# Nanobody substitutions against translation initiation factor 1A

Target, translation initiation factor 1A from the TACK group: MSKNEEKSNKELVLPTEGQVVGIITQLLGFNRVKVKCADGKTRVCRIPGKMIKKVWLKEGDVVLVAPWEFQYDEKGDIIWRYEKNEIKELKERGLLGVLA

Starting nanobody, numbered sequentially along the chain: QVQLVESGGGLVQAGGSLRLSCAASGSFSDIHYTGWYRQAPGKERELVAAITSDGETYYADSVKGRFTISRDNAKNTVYLQMNSLKPEDTAVYYCNFTPEGLRGGLVIFERYWGKGTPVTVSS

The two are predicted to dock like this:
Amino acid sequence: MSKNEEKSNKELVLPTEGQVVGIITQLLGFNRVKVKCADGKTRVCRIPGKMIKKVWLKEGDVVLVAPWEFQYDEKGDIIWRYEKNEIKELKERGLLGVLA
Amino acid sequence: QVQLVESGGGLVQAGGSLRLSCAASGSFSDIHYTGWYRQAPGKERELVAAITSDGETYYADSVKGRFTISRDNAKNTVYLQMNSLKPEDTAVYYCNFTPEGLRGGLVIFERYWGKGTPVTVSS
Repeated sequence: MSKNEEKSNKELVLPTEGQVVGIITQLLGFNRVKVKCADGKTRVCRIPGKMIKKVWLKEGDVVLVAPWEFQYDEKGDIIWRYEKNEIKELKERGLLGVLA
Repeated sequence: QVQLVESGGGLVQAGGSLRLSCAASGSFSDIHYTGWYRQAPGKERELVAAITSDGETYYADSVKGRFTISRDNAKNTVYLQMNSLKPEDTAVYYCNFTPEGLRGGLVIFERYWGKGTPVTVSS
């Protein structure tokens, strides 16, 4: 097993069907943040309990959003926080949409 | 693992009421939302009602005003009160719990389904 597999396991997390990249614009309290998303929509997103234990979120963070099935345009969950090198790669791949 | 047991289905005349219950066995720490889905023969499973961990609710347009979802967090149980039932509500009703998980720091949502409880509304 080589560092290539370890690097592969740490490769860029990409949006899957329905997911969207966004930028946190406001912390709202109660584990909620406002996110301006690459699809042009602004969503109120929940910070999952599993994420709070691992990651500190702040305004300006670039995140991956999983919109809610029943309020797709307005609500979502934060599922990943991108690091600076990952943000650079997102830009190169054109995945920032209106955020770039 | 989580097992879900639905109850409360059966045969009822149009205009009648039923109350479905779904009890979760096992332990899970973080539930994103729970919901009721239904599937009529030959059709895809559709969302009927959902309730989030903080109590926000959603209803499909076809049941709004007639169905009420509620949740007892202490018992890990979700309920669906179905009033003013119509023959079009005939289906197998499934409950769903969606706990949070992690894979390498990525948050994932795994859906758990009950076995289903049949509801038949006669005209």

All structures and outcomes here were computed, and none was tested experimentally.

## Y33R and G101D

Applied to the starting design, Y33R with G101D was predicted to be roughly binding-neutral. In CDR1, R33 kept the tyrosine's contact with target F70 and added a salt bridge to target E69, while binder H32 lost target W68. In CDR3, D101 only grazed target K50. The starting design remained the parent.

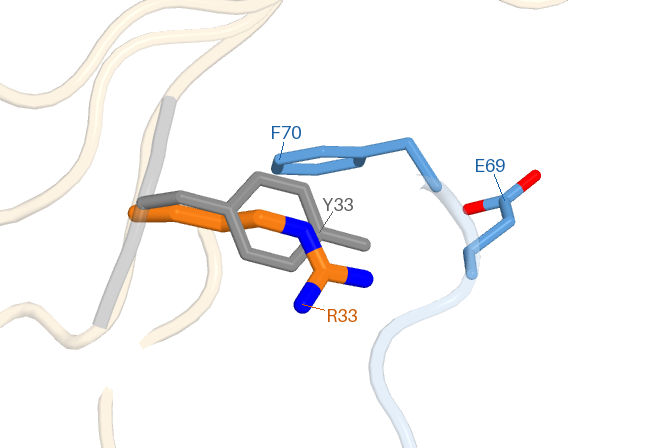
Y33R beside target E69 and F70, with the old side chain gray, the new one orange and target residues blue. Each close-up shows one of several predicted models, with close polar atoms joined by dashes; the description keeps to bonds found in a majority of the models.

## L106A and V107L

Swapped into the parent, L106A and V107L sharply impaired predicted binding. In CDR3, A106 kept target W80 and reached V13 but lost I79. L107 retained the valine's contacts, including a backbone hydrogen bond to target I79, and added K50. Poorer fit to this hydrophobic patch was a plausible cause.

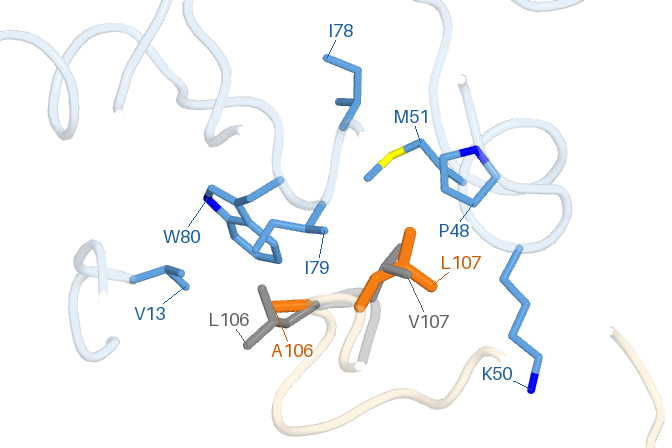
L106A and V107L with target V13, P48, M51, I79 and W80.

## E100D and L106T

E100D with L106T was strongly unfavorable in the model. In CDR3, the shorter D100 kept the salt bridge to target R46 but lost P48 and the hydrogen bonds to the G49 and K50 backbone. The smaller, polar T106 held target I79 but lost W80. Either loss could have mattered.

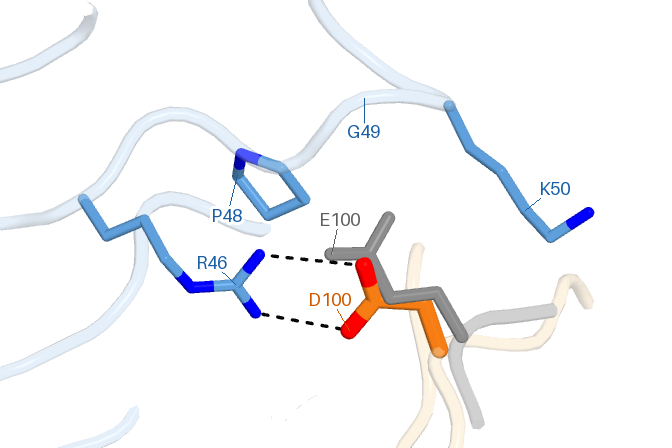
E100D with target R46, P48, G49 and K50.

## Y58L and E100G

The Y58L/E100G mutant appeared a much weaker binder when modelled. It could not be placed reliably, so its contacts were unknown. The substitutions removed a CDR2 ring that had rested against target F70 and the carboxylate that had engaged target R46 and the G49–K50 backbone.

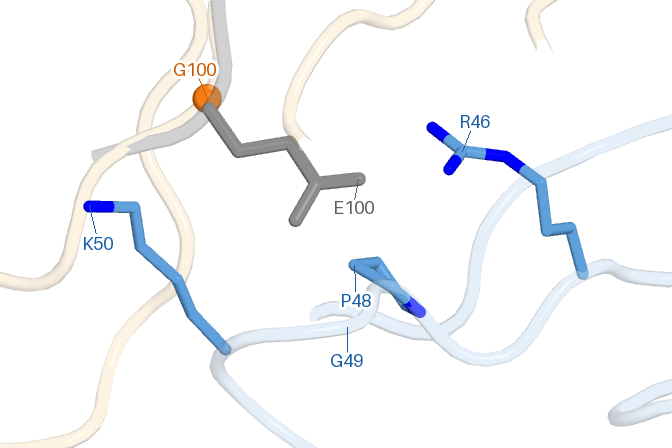
E100G with target R46, P48, G49 and K50.

## D30L and H32K

D30L with H32K outperformed the parent in predicted binding. In CDR1, L30 settled against target G49 and K50, where aspartate had only brushed K50. K32 formed a salt bridge with target D77 but gave up the histidine's contacts with R46 and W68. Neither substitution could be credited alone, and this mutant became the parent.

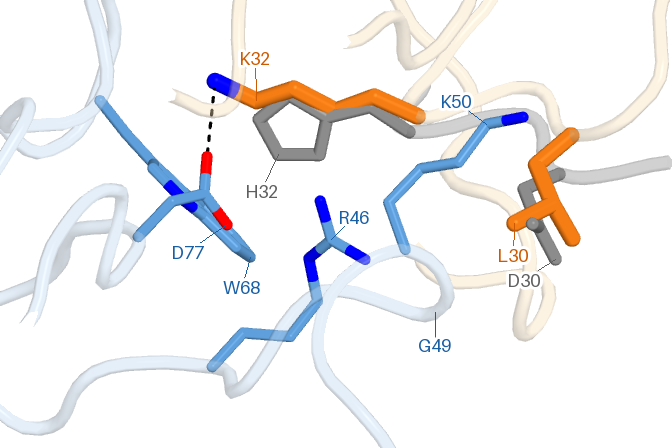
D30L and H32K with target R46, G49, K50, W68 and D77.

## L30D and Y33R

On the new parent, L30D with Y33R was predicted to disfavor binding. D30 scarcely reached target G49 and K50. R33 kept target F70 and added W68 and salt bridges to E69 and D77, but binder Y58 lost target W68 and its hydrogen bonds to Q71 and K75. The added charge pairs apparently did not cover these losses.

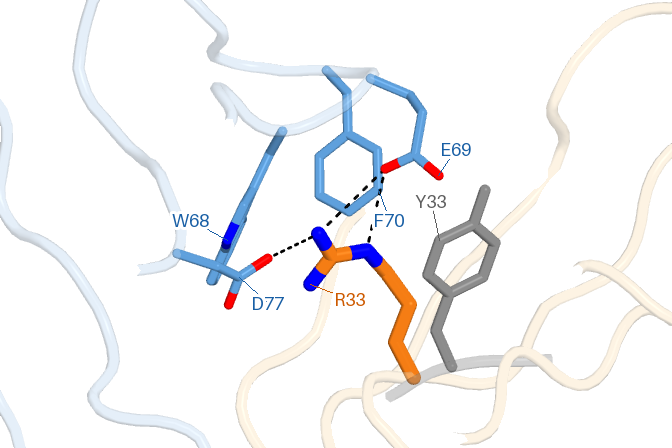
Y33R with target W68, E69, F70 and D77.

## L30D, Y33R and P99F

Introducing L30D, Y33R and P99F impaired modelled binding. D30 traded the leucine's packing for a salt bridge with target K50. R33 lay against target W68 and F70 and paired with D77, against which binder K32 no longer packed, suggesting competition between the adjacent cations. Position 99, in CDR3, made no lasting target contact as either residue.

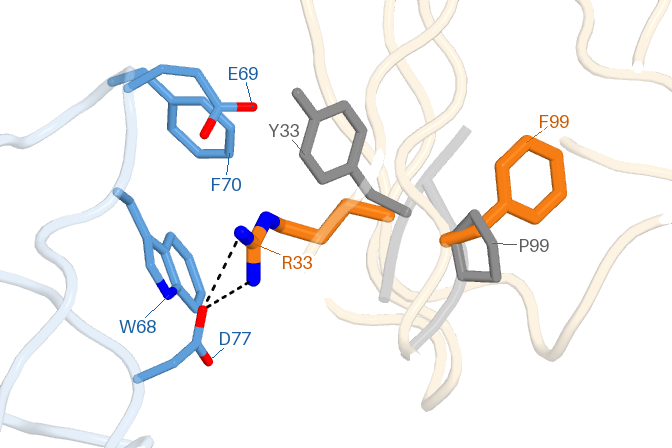
Y33R and P99F with target W68, E69, F70 and D77.

## Y33R and P99F

Y33R with P99F was computed to be highly unfavorable, and no dependable pose emerged. This mutant differed from the previous one only in keeping L30, so leucine was not helpful in every setting. Without an acid at position 30, the positive charge of binder K32 and R33 may have been harder to accommodate.

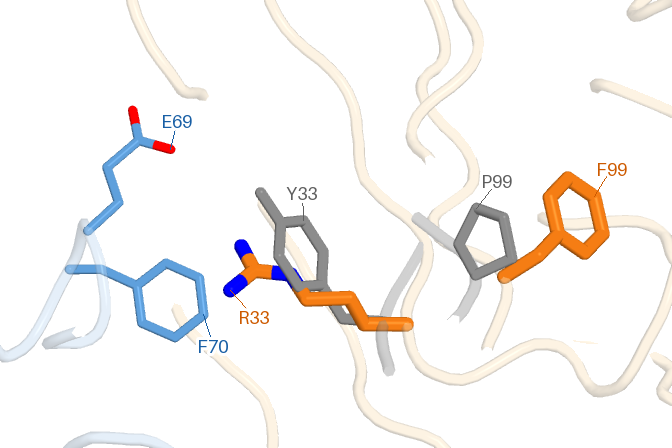
Y33R and P99F overlaid on the parent's pose, with target E69 and F70.

## Y58W and E100T

Modelled with the target, the Y58W/E100T mutant seemed a weaker binder. W58 kept only target F70, losing W68 and the tyrosine's hydrogen bonds to Q71 and K75. The short, uncharged T100 lost the salt bridge to target R46 and the backbone hydrogen bonds, and merely skimmed P48 and K50.

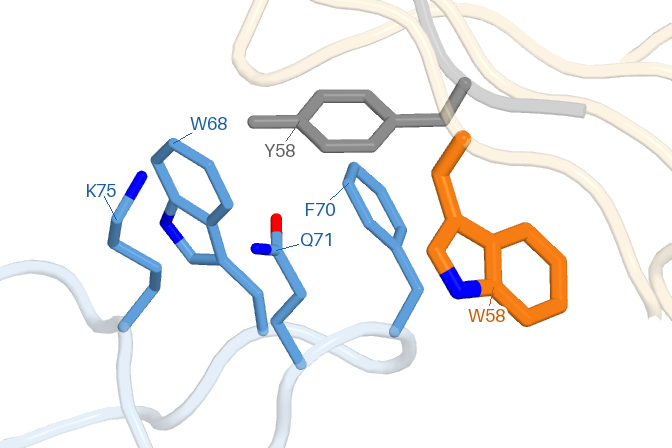
Y58W with target W68, F70, Q71 and K75.

## F109L and R111S

F109L with R111S fell far short of the parent in predicted binding, and its placement was uncertain. In the parent's CDR3, F109 had covered target D77 and I79, and R111 had paired with target E69. Leucine offered less surface and serine no charge, but their effects could not be separated.

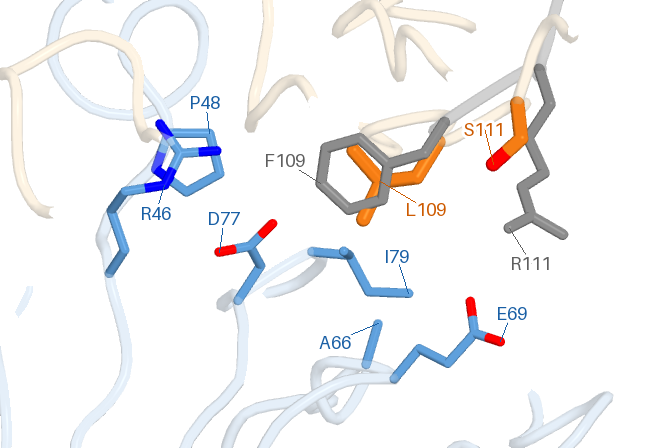
F109L and R111S with target E69, D77 and I79.

## L30D, Y33R and T34M

Together, L30D, Y33R and T34M heavily disfavored predicted binding. D30 paired with target K50 and R33 with target D77, while binder K32 lost D77 and sat near the like-charged target R46. The mutant fared worse than L30D/Y33R alone, implicating T34M. Neither residue at position 34 steadily contacted the target, so the effect was probably indirect.

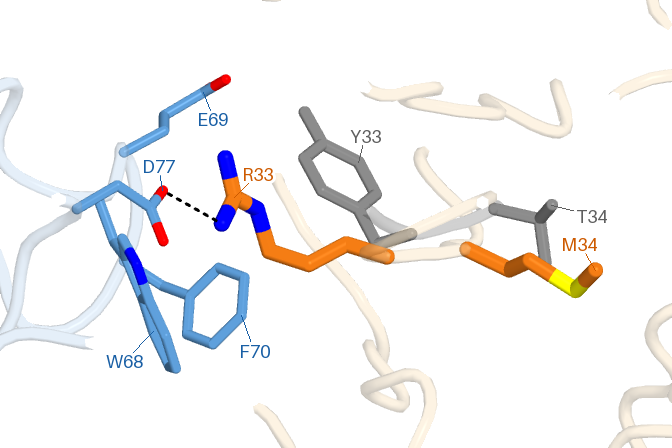
Y33R and T34M with target W68, E69, F70 and D77.

## K32H, Y33R and P99F

Swapping in K32H, Y33R and P99F boosted predicted binding. Lysine had contacted only target D77, whereas H32 hydrogen-bonded to both R46 and D77 and lay against P48. R33 kept target F70 and paired with D77, while F99 made no stable contact. In CDR2, binder S53 and D54 gained target R46 as binder E100 lost it.

Only position 32 separated this mutant from the much poorer Y33R/P99F. Histidine, largely uncharged and able to donate and accept hydrogen bonds, probably suited the space beside binder R33 and target R46 better than another cation. This mutant became the parent.

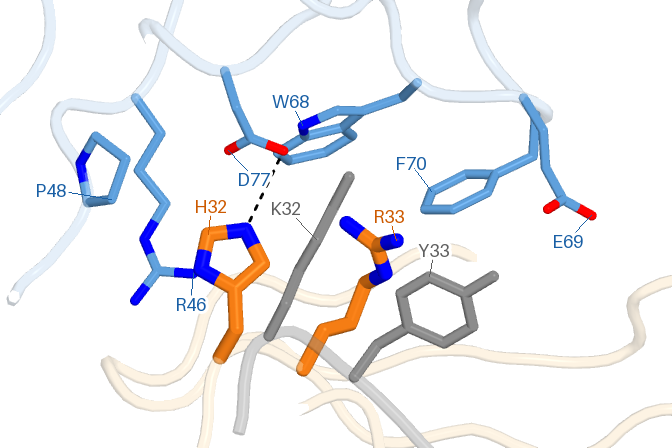
K32H and Y33R with target R46, P48, F70 and D77.

## D54T, E100K and L102K

D54T, E100K and L102K were very unfavorable in the prediction, which gave no trustworthy pose. D54 had paired with target R32 and R46, E100 had bound the target's G49–K50 backbone, and L102 had leaned on target K50. Removing acids and adding lysines likely made this basic surface repulsive.

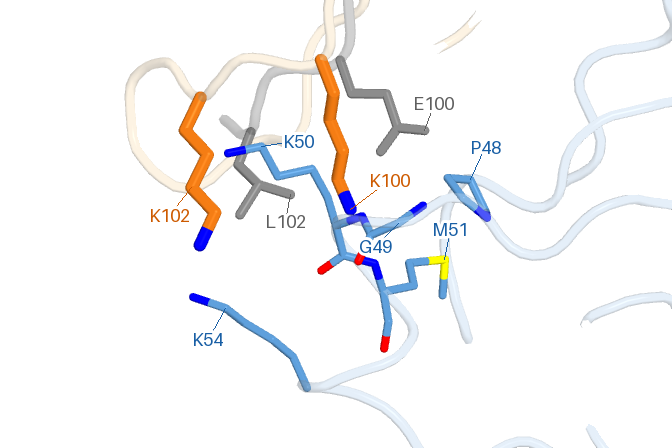
E100K and L102K overlaid on the parent's pose, with target P48, G49, K50 and K54.

## R33Y, G101H and L106I

The modelled R33Y/G101H/L106I mutant looked a far weaker binder. Y33 kept target F70 but lost the salt bridge to D77, and the branched I106 kept target V13 and I79 but lost W80. H101, like glycine, hardly met target K50. Target R46 switched from binder D54 back to E100.

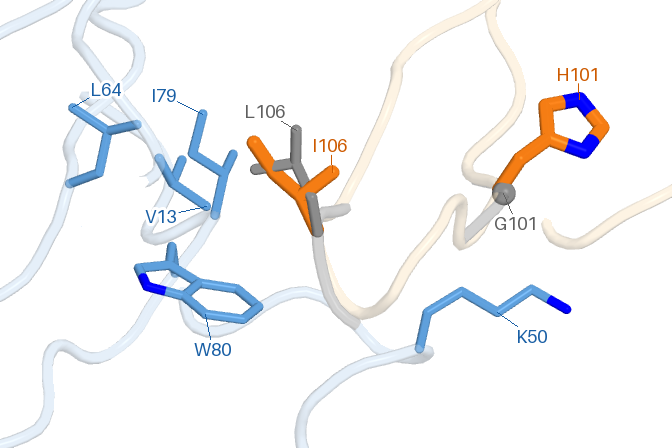
G101H and L106I with target V13, K50, I79 and W80.

## E100Y and V107W

E100Y with V107W greatly underperformed the parent in predicted binding, leaving the complex poorly defined. Tyrosine removed the carboxylate that had bound the target's G49–K50 backbone. Tryptophan may have been too bulky for the site V107 had filled among target P48, M51 and I79.

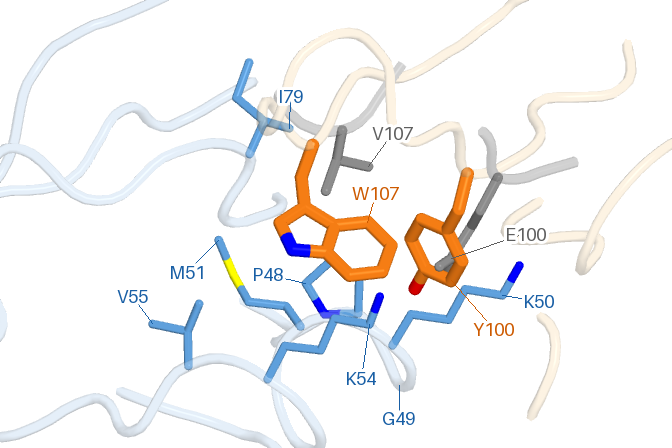
E100Y and V107W with target P48, G49, K50, M51 and I79.

## H32R, D54E and V107Y

Applied to the parent, H32R, D54E and V107Y strongly disfavored computed binding. The new arginine lost the histidine's hydrogen bonds and placed positive charge beside target R46. E54 kept target R46 but lost target R32. Y107 retained the valine's hydrophobic partners but not its backbone hydrogen bond to target I79, perhaps because the ring displaced the loop.

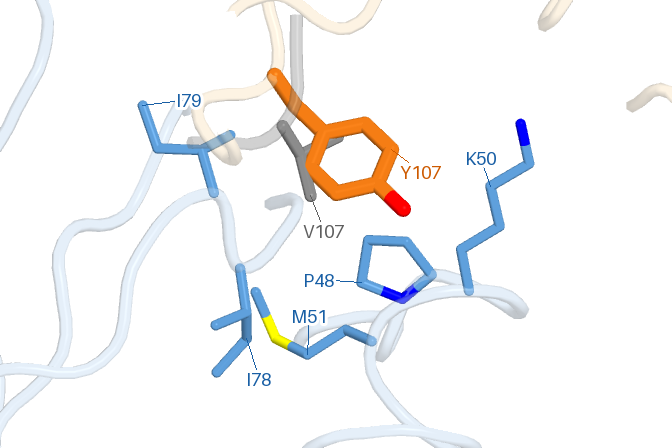
V107Y with target P48, M51 and I79.

## E56L and E100M

E56L with E100M severely impaired modelled binding. In CDR2, L56 lost the salt bridges to target R32 and K75 and the contact with W68. M100 still touched target P48 but lost K50 and the backbone hydrogen bonds. Nonpolar side chains apparently could not replace these carboxylates, and the parent was retained.

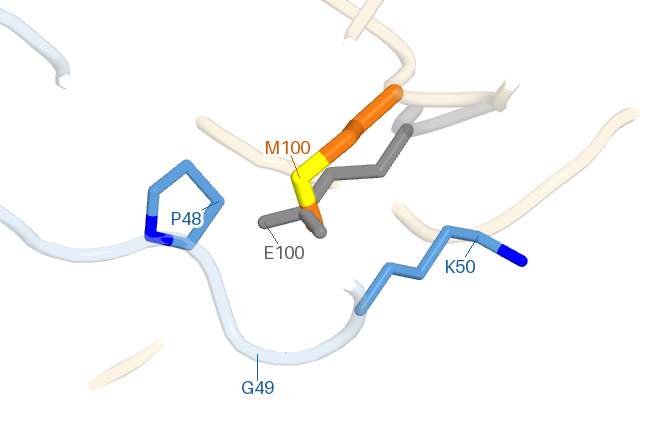
E100M with target P48, G49 and K50.

## The resulting design

The best design carried D30L, Y33R and P99F, with H32 restored. It was predicted to bind far better than the starting nanobody, with a confidently modelled interface.

Final sequence: QVQLVESGGGLVQAGGSLRLSCAASGSFSLIHRTGWYRQAPGKERELVAAITSDGETYYADSVKGRFTISRDNAKNTVYLQMNSLKPEDTAVYYCNFTFEGLRGGLVIFERYWGKGTPVTVSS

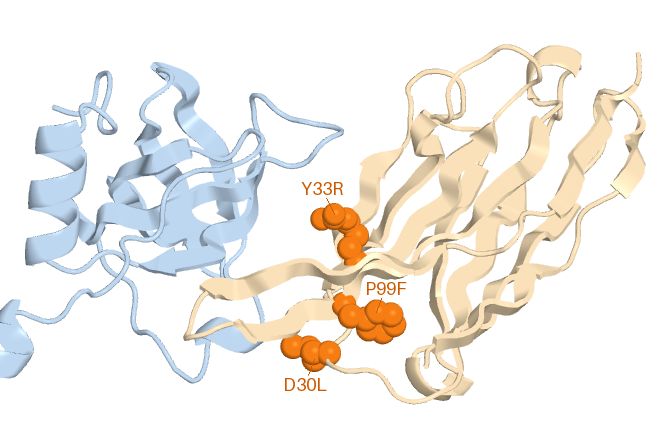
The whole final complex, with the target pale blue, the binder pale orange and side chains that differ from the start as orange spheres.

## What the target wanted from a binder

The predictions favored acids facing the target's basic surface: binder D54 at R32 and R46, E56 at R32 and K75, and a full-length glutamate at position 100 reaching the G49–K50 backbone. They favored H32 linking target R46 and D77, alongside R33 at D77 and R111 at E69.

Favored hydrophobic contacts included binder L30 at target G49, L106 across V13, I79 and W80, and F109 at I79. A compact V107 fitted target P48 and M51 while hydrogen-bonding to the I79 backbone. Target F70 was surrounded by binder R33, L47, A50 and Y58. The contacts gave no role for binder F99.

The predictions argued against adjacent cations at binder positions 32 and 33, methionine at 34, larger residues at 107, and replacing Y58, E100 or L106. Because substitutions came in groups, most single-position preferences remained inferences.